A phenylalanine sits on a helix of today's target, offering its ring to a binder, with a leucine-bearing loop and a more polar pocket nearby. The target is phosphopantetheine adenylyltransferase from Boudabousia liubingyangii, and the binder is a three-helix miniprotein of 63 residues. Every structure here is predicted, and every binding outcome is inferred from those models, with nothing measured.

The target sequence: MRLIYPGSFDPFTRGHLDLIQRALAFGLPLTVVVGHNPEKRYWFTPEERVELIRQSVAGAGLDGADRLTVEVHEGLLVSKYAQPGNVLIKGLRGARDLEDEAVQARFNREVGNLETLFLPSQASFSHISSSIVKQLAQLEVPLAPYVTKEVEAALTQKLAERKEHHD

The starting design: MTIKEEYDLFIKKNFKFELTEEEKDIFMEFYWAGEYDSDDGEYKRNKKKYKILMNILDKFLNQ

Here is the predicted structure of the unmutated complex.
């Protein structure tokens, strides 16, 4: 049995890190899937996002990190990851997320033959999203409560680059 | 192959009925946003799009 954790991770947050830690606590292999849509603009390339996840997990010293794989995927998750014994794992931050995520989970199960498990976010992480992190970064608010040191350094560098050139 | 072409092939392979171009676009927008982007930004609920999605699912379950 293998857990599949999909996301954009642009950037990776302490909310994501907490979910990885809790997913690894099941004792199962975990694949973190960095989604990349070529038509969407991201702050970080998919390769940068993979490396930041790997660095953050290593820096946190998580138990079971040897069972973690991080990879990029473009396109439908179910086309690659709908294999016997695979299960999607996703976080829920609140009731609004549940309604939308339940519809998504229905489609993945019924159309894609891939089940979904949900882990409710812990209260201390329920306010953290990549979108909020980007907003706080642009306001030059200290980011340590929201992201790892590795991600904070990468955001600082990305903001310096955006002031010179936008990408 | 584009992401739209991949979705078209997935629909053709798995659905015993056809979707309109509007339905395909809504399915792709929802399915992509829900799988990869739900954590970065909240999926914006639209009553019309939601009704269309639930009708697609109902047709699939009864095919």
């Amino acid at each position: 049995m293998r857990l599949i954790y999909p996301g954009s991770f642009d950037p990776f947050t302490r909310g994501h890190l907490d979910l990885i830690q809790r997913a690894l606590a099941f004792g199962l292999p975990l694949t973190v899937v960095v989604g990349h849509n070529p038509e969407k603009r991201y702050w970080f390339t998919p390769e940068e996002r993979v490396e930041l996840i790997r660095q953050s997990v290593a820096g946190a010293g998580l138990d079971g990190a040897d069972r973690l794989t991080v990879e990029v995927h473009e396109g439908l998750l179910v086309s690659k990851y709908a294999q016997p014994g695979n299960v999607l794992i996703k976080g829920l931050r609140g009731a609004r997320d549940l309604e939308d995520e339940a519809v998504q989970a229905r489609f993945n199960r019924e159309v894609g033959n891939l089940e979904t498990l949900f882990l409710p976010s812990q209260a201390s992480f329920s306010h953290i999203s990549s979108s909020i992190v980007k907003q706080l970064a642009q306001l030059e608010v200290p980011l340590a409560p929201y992201v790892t040191k590795e991600v904070e350094a990468a955001l600082t560098q990305k903001l310096a680059e955006r002031k010179e050139h936008h990408d | 192959m584009t992401i739209k072409e991949e979705y078209d092939l997935f629909i053709k392979k798995n659905f015993k009925f056809e979707l309109t171009e509007e339905e395909k676009d809504i399915f792709m927008e929802f399915y992509w946003a829900g799988e990869y982007d739900s954590d970065d930004g909240e999926y914006k609920r639209n009553k019309k799009k939601y009704k269309i999605l639930m009708n697609i699912l109902d047709k699939f379950l009864n095919q």

Each round modifies the incumbent, the best design so far, and replacements carry forward only if they improve on it.

Round one is F15Y, at a binder loop residue that grazes target Val111. The variant underperforms in silico and has no reliable pose. Perhaps the added hydroxyl is unwelcome in nonpolar surroundings.

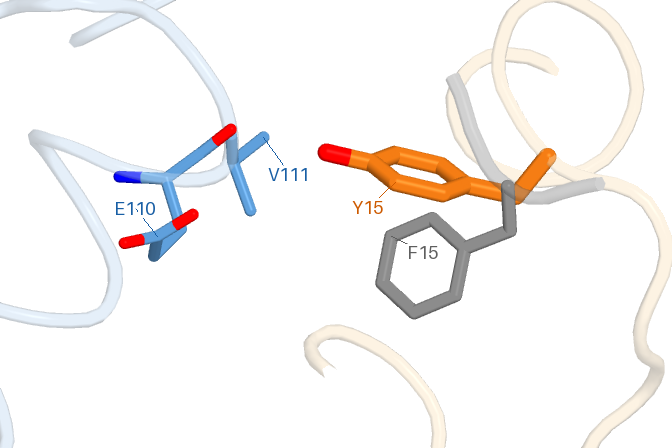
F15Y near target Glu110 and Val111, with the old side chain gray, the new one orange and target residues blue. The close-ups each come from a single predicted structure, whose polar contacts are dashed; the description keeps to bonds found in a majority of the models.

Round two, F15L+E35Q, changes that phenylalanine along with binder Glu35, which rests against target Leu77 and hydrogen-bonds to its backbone. Computed binding holds level. Gln35 keeps both contacts, suggesting the charge is dispensable, while Leu15 makes no lasting contact.

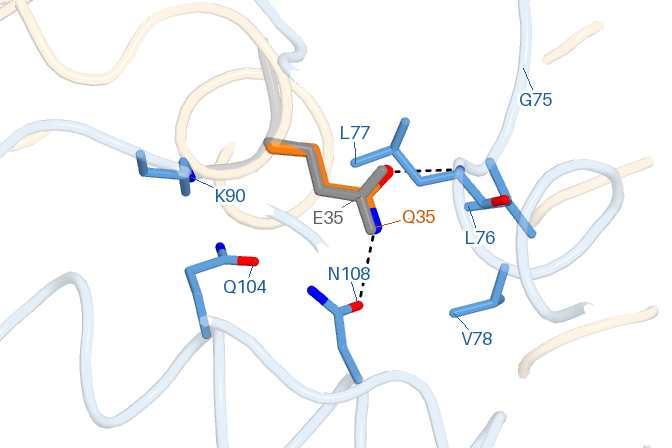
E35Q beside target Leu77 and Lys90.

In round three, W32A+D39V, the binder's tryptophan starts against target His36, Asn37 and Gly75, and its aspartate skims His16, Arg93 and Ser129. The calculation has no real preference. Ala32 keeps only Asn37 and Val39 has no steady partner, so the large ring seems to contribute little.

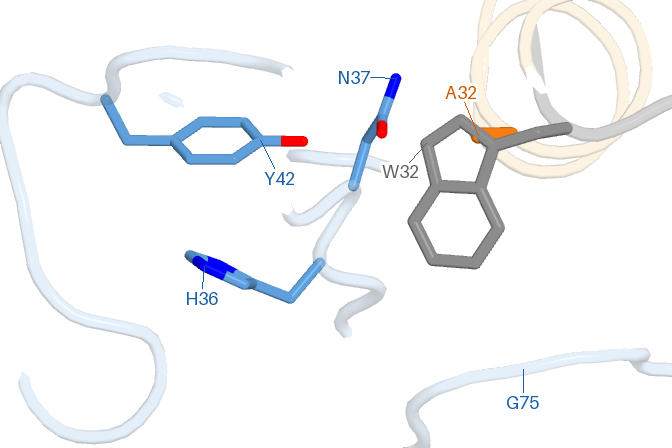
W32A beside target His36, Asn37 and Gly75.

Round four, W32E+Y43N, replaces the same tryptophan and a tyrosine that brushes target Asp100. Predicted binding is about the same. Binder Glu32 hydrogen-bonds to target Asn37, while Asn43 makes no stable contact. Position 32 appears tolerant of very different side chains.

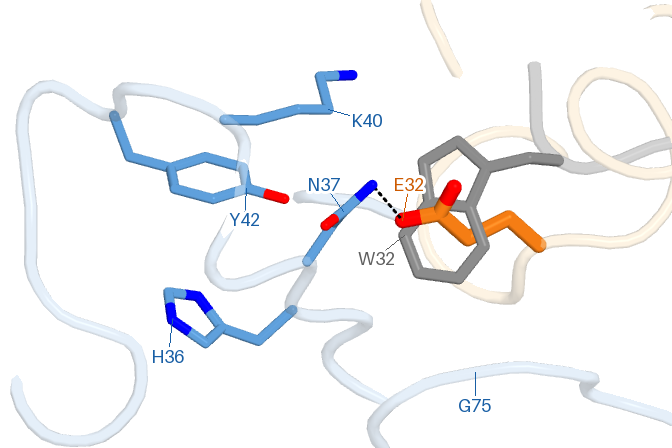
W32E near target Asn37 and Lys40.

Round five is F15R+Y31S. Binder Phe15 is at the edge of target Val111, while Tyr31 lies against Leu76, Gln104 and Phe107 and hydrogen-bonds to Asn108. The pair is predicted to bind worse, and no dependable pose emerges. Either losing the well-seated ring or adding the charge could be responsible.

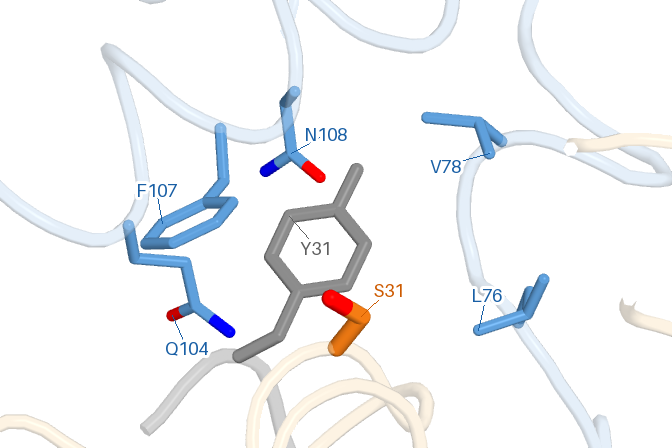
Y31S among target Leu76, Phe107 and Asn108.

Round six, R45Y, replaces a binder arginine that forms a salt bridge with target Asp100. Computed binding hardly moves. The tyrosine only skims Asp100, so that bridge is probably worth little, as is common where water competes for the charges.

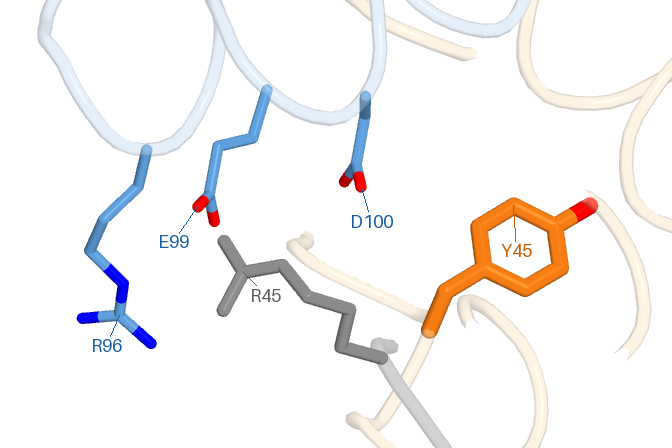
R45Y near target Arg96, Glu99 and Asp100.

Round seven, Y43N+F60Y, involves the binder's light touch on target Asp100 and its ring against Val111. The result is a tie in silico. Binder Tyr60 keeps Val111 and hydrogen-bonds to the backbone of target Glu110, while Asn43 is disengaged. A bond lost between binder Asp37 and target Ser8 may offset the gain.

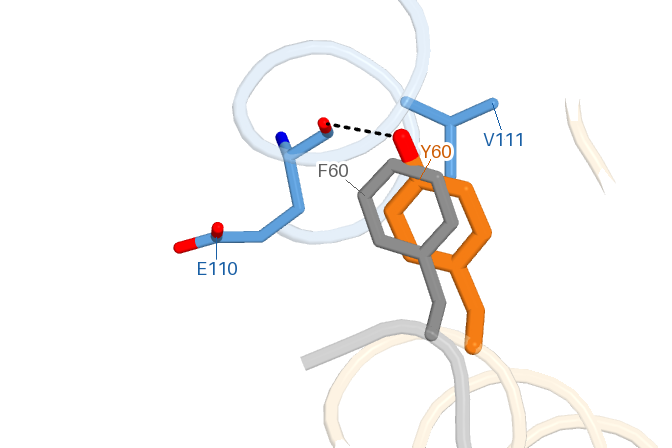
F60Y beside target Glu110 and Val111.

Round eight is E35Q+Y36M. Both old residues touch target Leu77, and the tyrosine also meets Gly35 and hydrogen-bonds to the backbones of Ser8 and Gly75. The calculation rates it about even. Binder Gln35 and Met36 preserve all of this except the Gly75 bond, which suggests that bond is expendable.

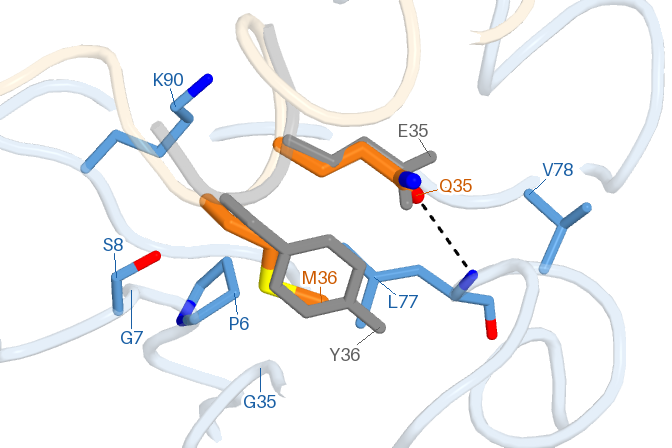
E35Q+Y36M among target Ser8, Gly35 and Leu77.

Round nine, I56D+F60L, alters the binder's third helix, where Ile56 grazes target Phe107 and Phe60 leans on Val111. Computed binding goes down sharply, with no trustworthy pose. A carboxylate beside a greasy patch could be costly, as could the missing ring.

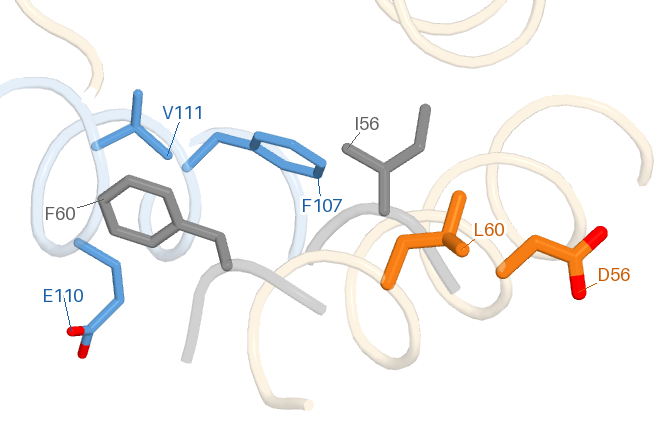
I56D+F60L laid onto the earlier pose, near target Phe107, Glu110 and Val111.

Round ten, E35V+Y50F, replaces the glutamate at target Leu77 and a tyrosine resting on target Val103. This pair outperforms the starting design in silico and becomes the incumbent. Binder Val35 gives up the backbone hydrogen bond but nestles against target Pro6 and Leu77, and Phe50 now meets Asp100. Binder Phe10 and Phe15 also reach target Phe107. Better nonpolar packing is a plausible reason, though neither replacement is tested alone.

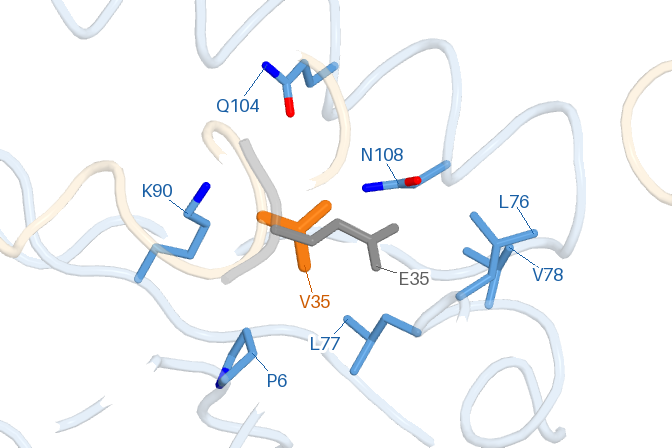
E35V beside target Pro6 and Leu77.

Round eleven is Y7R, where the binder's first helix lays a ring on target Leu76. It is disfavored by the calculation. Arginine scarcely reaches the leucine, and binder Phe10, Phe15 and Tyr31 all lose target Phe107. The tyrosine may help seat this whole face.

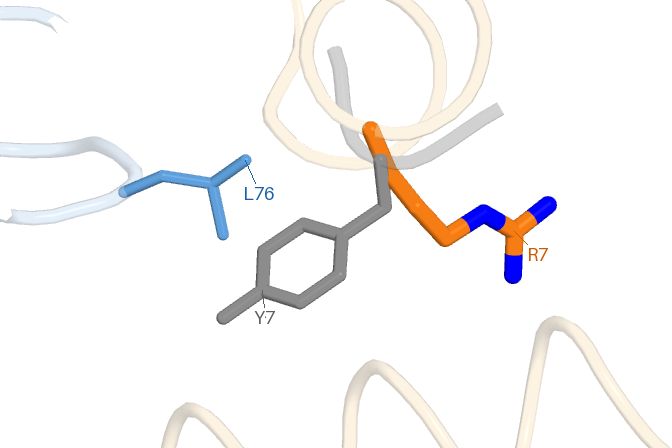
Y7R beside target Leu76.

Round twelve is E6N+L57K. Binder Glu6 hydrogen-bonds to target Ser79 and the Leu76 backbone, and binder Leu57 lies against target Val103, Gln104 and Phe107. The variant is predicted to bind far worse. Neither new residue holds a contact. Asparagine may be too short and lysine too polar, but we cannot separate their effects.

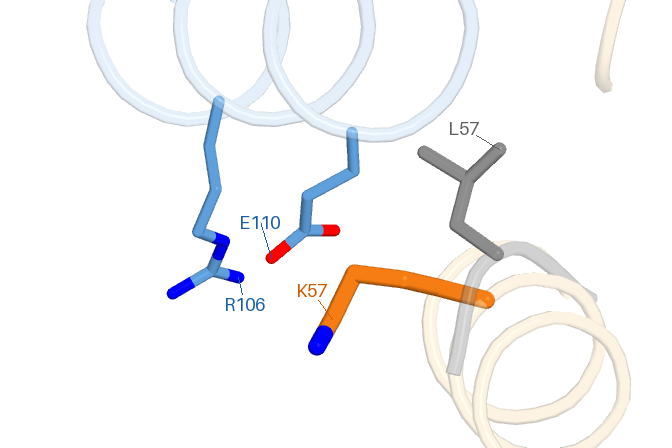
L57K near target Arg106 and Glu110, with the old binder laid onto the new pose.

Round thirteen, D40L+L57M, changes that leucine again, plus a binder aspartate whose backbone hydrogen-bonds to target Ser129. Computed binding goes down. Binder Leu40 disengages, and Met57 keeps target Val103 and Phe107 but loses Gln104. Leucine may be a poor match for the polar loop, although methionine could share the blame.

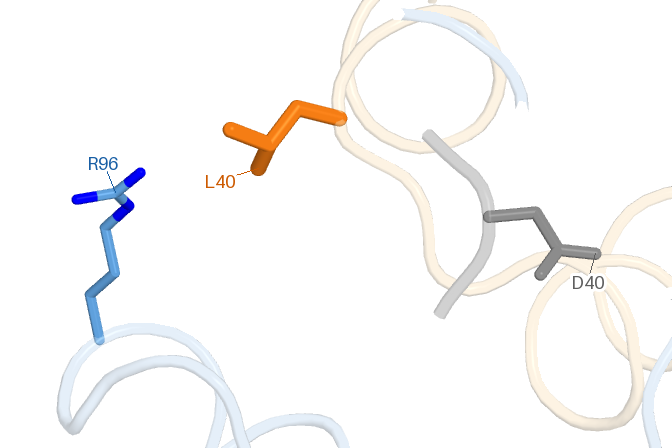
D40L near target Arg96, with the old binder laid onto the new pose.

Round fourteen is W32H+D58L. The binder's tryptophan now spans target Gly35, His36, Asn37, Glu74 and Gly75, while its aspartate just reaches Val103. The calculation favors the pair, and both carry forward. Binder His32 keeps only target Asn37, Leu58 settles on Val103, and Lys44 gains contact with Asp100. Matching leucine to valine is an attractive explanation, given the earlier tolerance at position 32, but no variant isolates it.

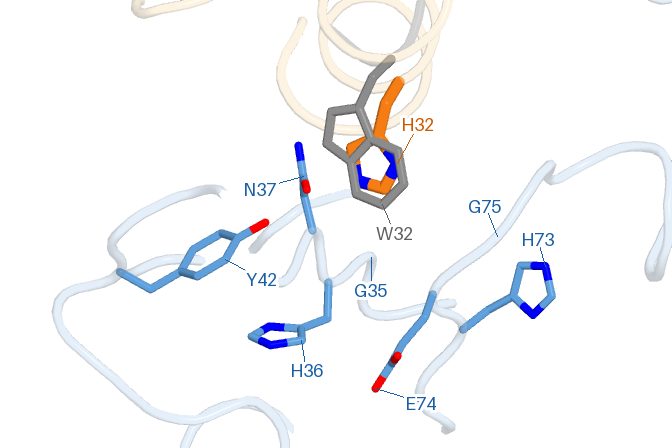
W32H near target His36, Asn37 and Gly75.

In round fifteen, V35I+F60L, the binder's valine starts against target Pro6 and Leu77, and its phenylalanine against Phe107 and Val111. The variant underperforms badly in silico. Both new residues keep those partners, with Ile35 adding target Gln104 and Leu60 adding Glu110, so the local contacts don't explain the drop. Binder Phe10 and Phe15 do lose target Phe107, hinting at a wider change in fit.

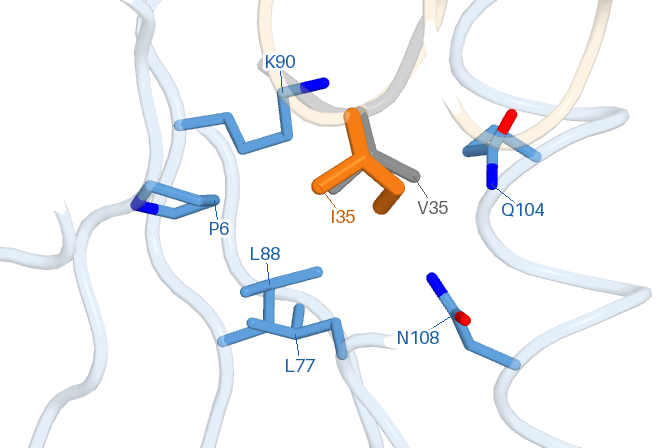
V35I among target Pro6, Leu77 and Gln104.

Round sixteen, G34D, puts a side chain on a binder glycine whose backbone hydrogen-bonds to target Lys90. Computed binding falls steeply. Asp34 finds a salt bridge with target Lys40 and hydrogen bonds with Ser8 and Tyr42, but the binder shifts, and its Val35 leaves target Pro6 and Leu77. The original pose probably has no room for aspartate, and the new polar contacts apparently cannot repay the lost packing.

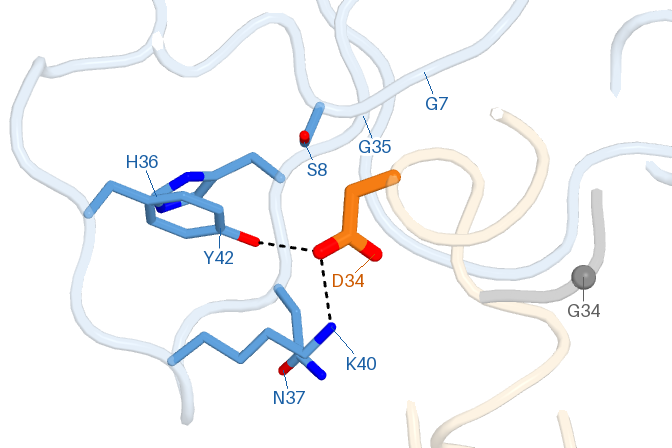
G34D near target Ser8, Lys40 and Tyr42, with the old binder laid onto the new pose.

Round seventeen is F15Y+L53R. Binder Phe15 now rests on target Phe107, while Leu53 has no regular partner on the target. The calculation strongly disfavors the pair and finds no convincing pose. F15Y is already a predicted liability from round one, and arginine may additionally disturb the binder's own packing.

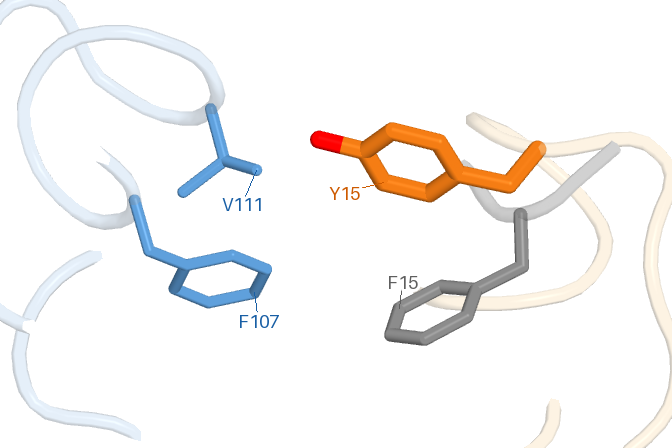
F15Y laid onto the earlier pose, near target Phe107 and Val111.

Round eighteen is Y31Q+S38N. The binder's tyrosine touches target Leu76 and Phe107 and hydrogen-bonds to Asn108, and its serine bonds to Lys90. Predicted binding is much worse. Binder Gln31 keeps Leu76 and bonds to target Gln104 and Asn108 but misses Phe107, while Asn38 switches to Glu101. Hydrogen bonds may be no substitute for the ring, though the loop change could matter too.

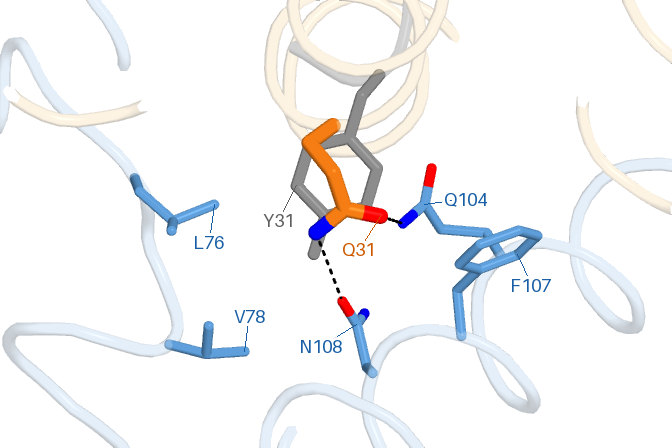
Y31Q among target Leu76, Gln104, Phe107 and Asn108.

Round nineteen, F10L, replaces a binder ring that contacts target Leu76, Val78, Phe107 and Val111. It outperforms the incumbent in silico by a wide margin and is kept. Leu10 gives up only Val78. Meanwhile binder Ile3 reaches target Gly75, Tyr31 presses against Asn108, and the Asp40 backbone bonds to Arg93. A smaller hydrophobic side chain may let the whole binder settle more closely.

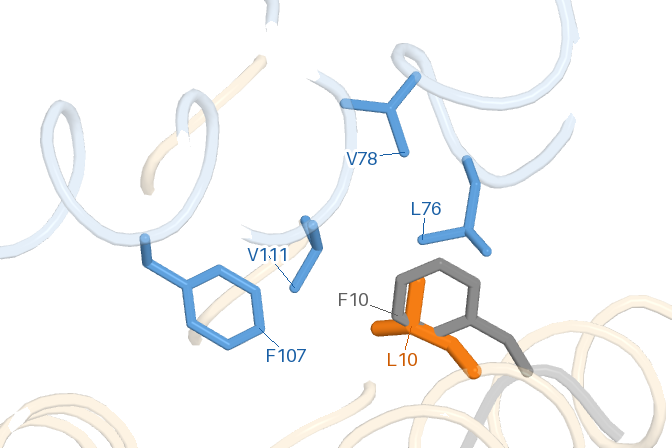
F10L among target Leu76, Val78, Phe107 and Val111.

That makes F10L+W32H+E35V+Y50F+D58L the best design overall, with a confidently modelled interface and far better predicted binding than the start.

Its sequence: MTIKEEYDLLIKKNFKFELTEEEKDIFMEFYHAGVYDSDDGEYKRNKKKFKILMNILLKFLNQ

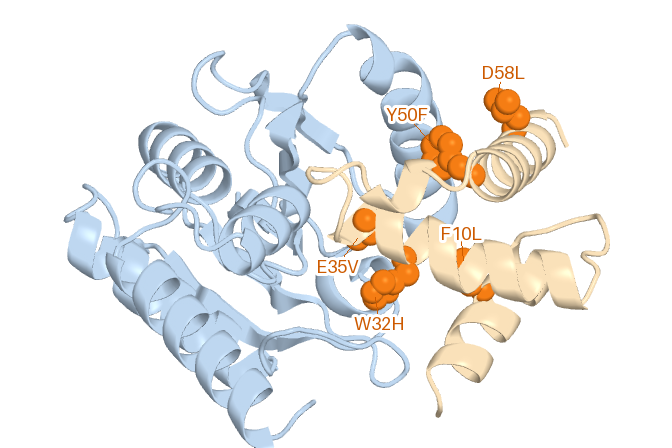
The final complex, with the target pale blue, the binder pale orange and side chains that differ from the start as orange spheres.

So what does this target want? The predictions favor a well-fitted nonpolar face over target Leu76, Val103, Phe107 and Val111. The binder supplies it with leucines at 10, 57 and 58, tyrosines at 7 and 31, and phenylalanines at 15 and 60. Single replacements support the choices at 7, 10 and 15, while the rest are inferred from pairs.

At the pocket, the models favor glycine at binder position 34, followed by a valine and a larger hydrophobic residue against target Pro6 and Leu77. Polar contacts complete the modelled interface, from binder Glu6 to target Ser79 and from the binder loop at 37 to 40 to target Ser8, Lys40, Lys90 and Arg93. Binder positions 32, 39, 43 and 45 look forgiving.

The calculations argue against aspartate at binder position 34, against polar or charged replacements within the nonpolar face, and against both pairs containing F60L. Above all, they favor side chains that keep the whole face seated, even when another choice makes more contacts of its own.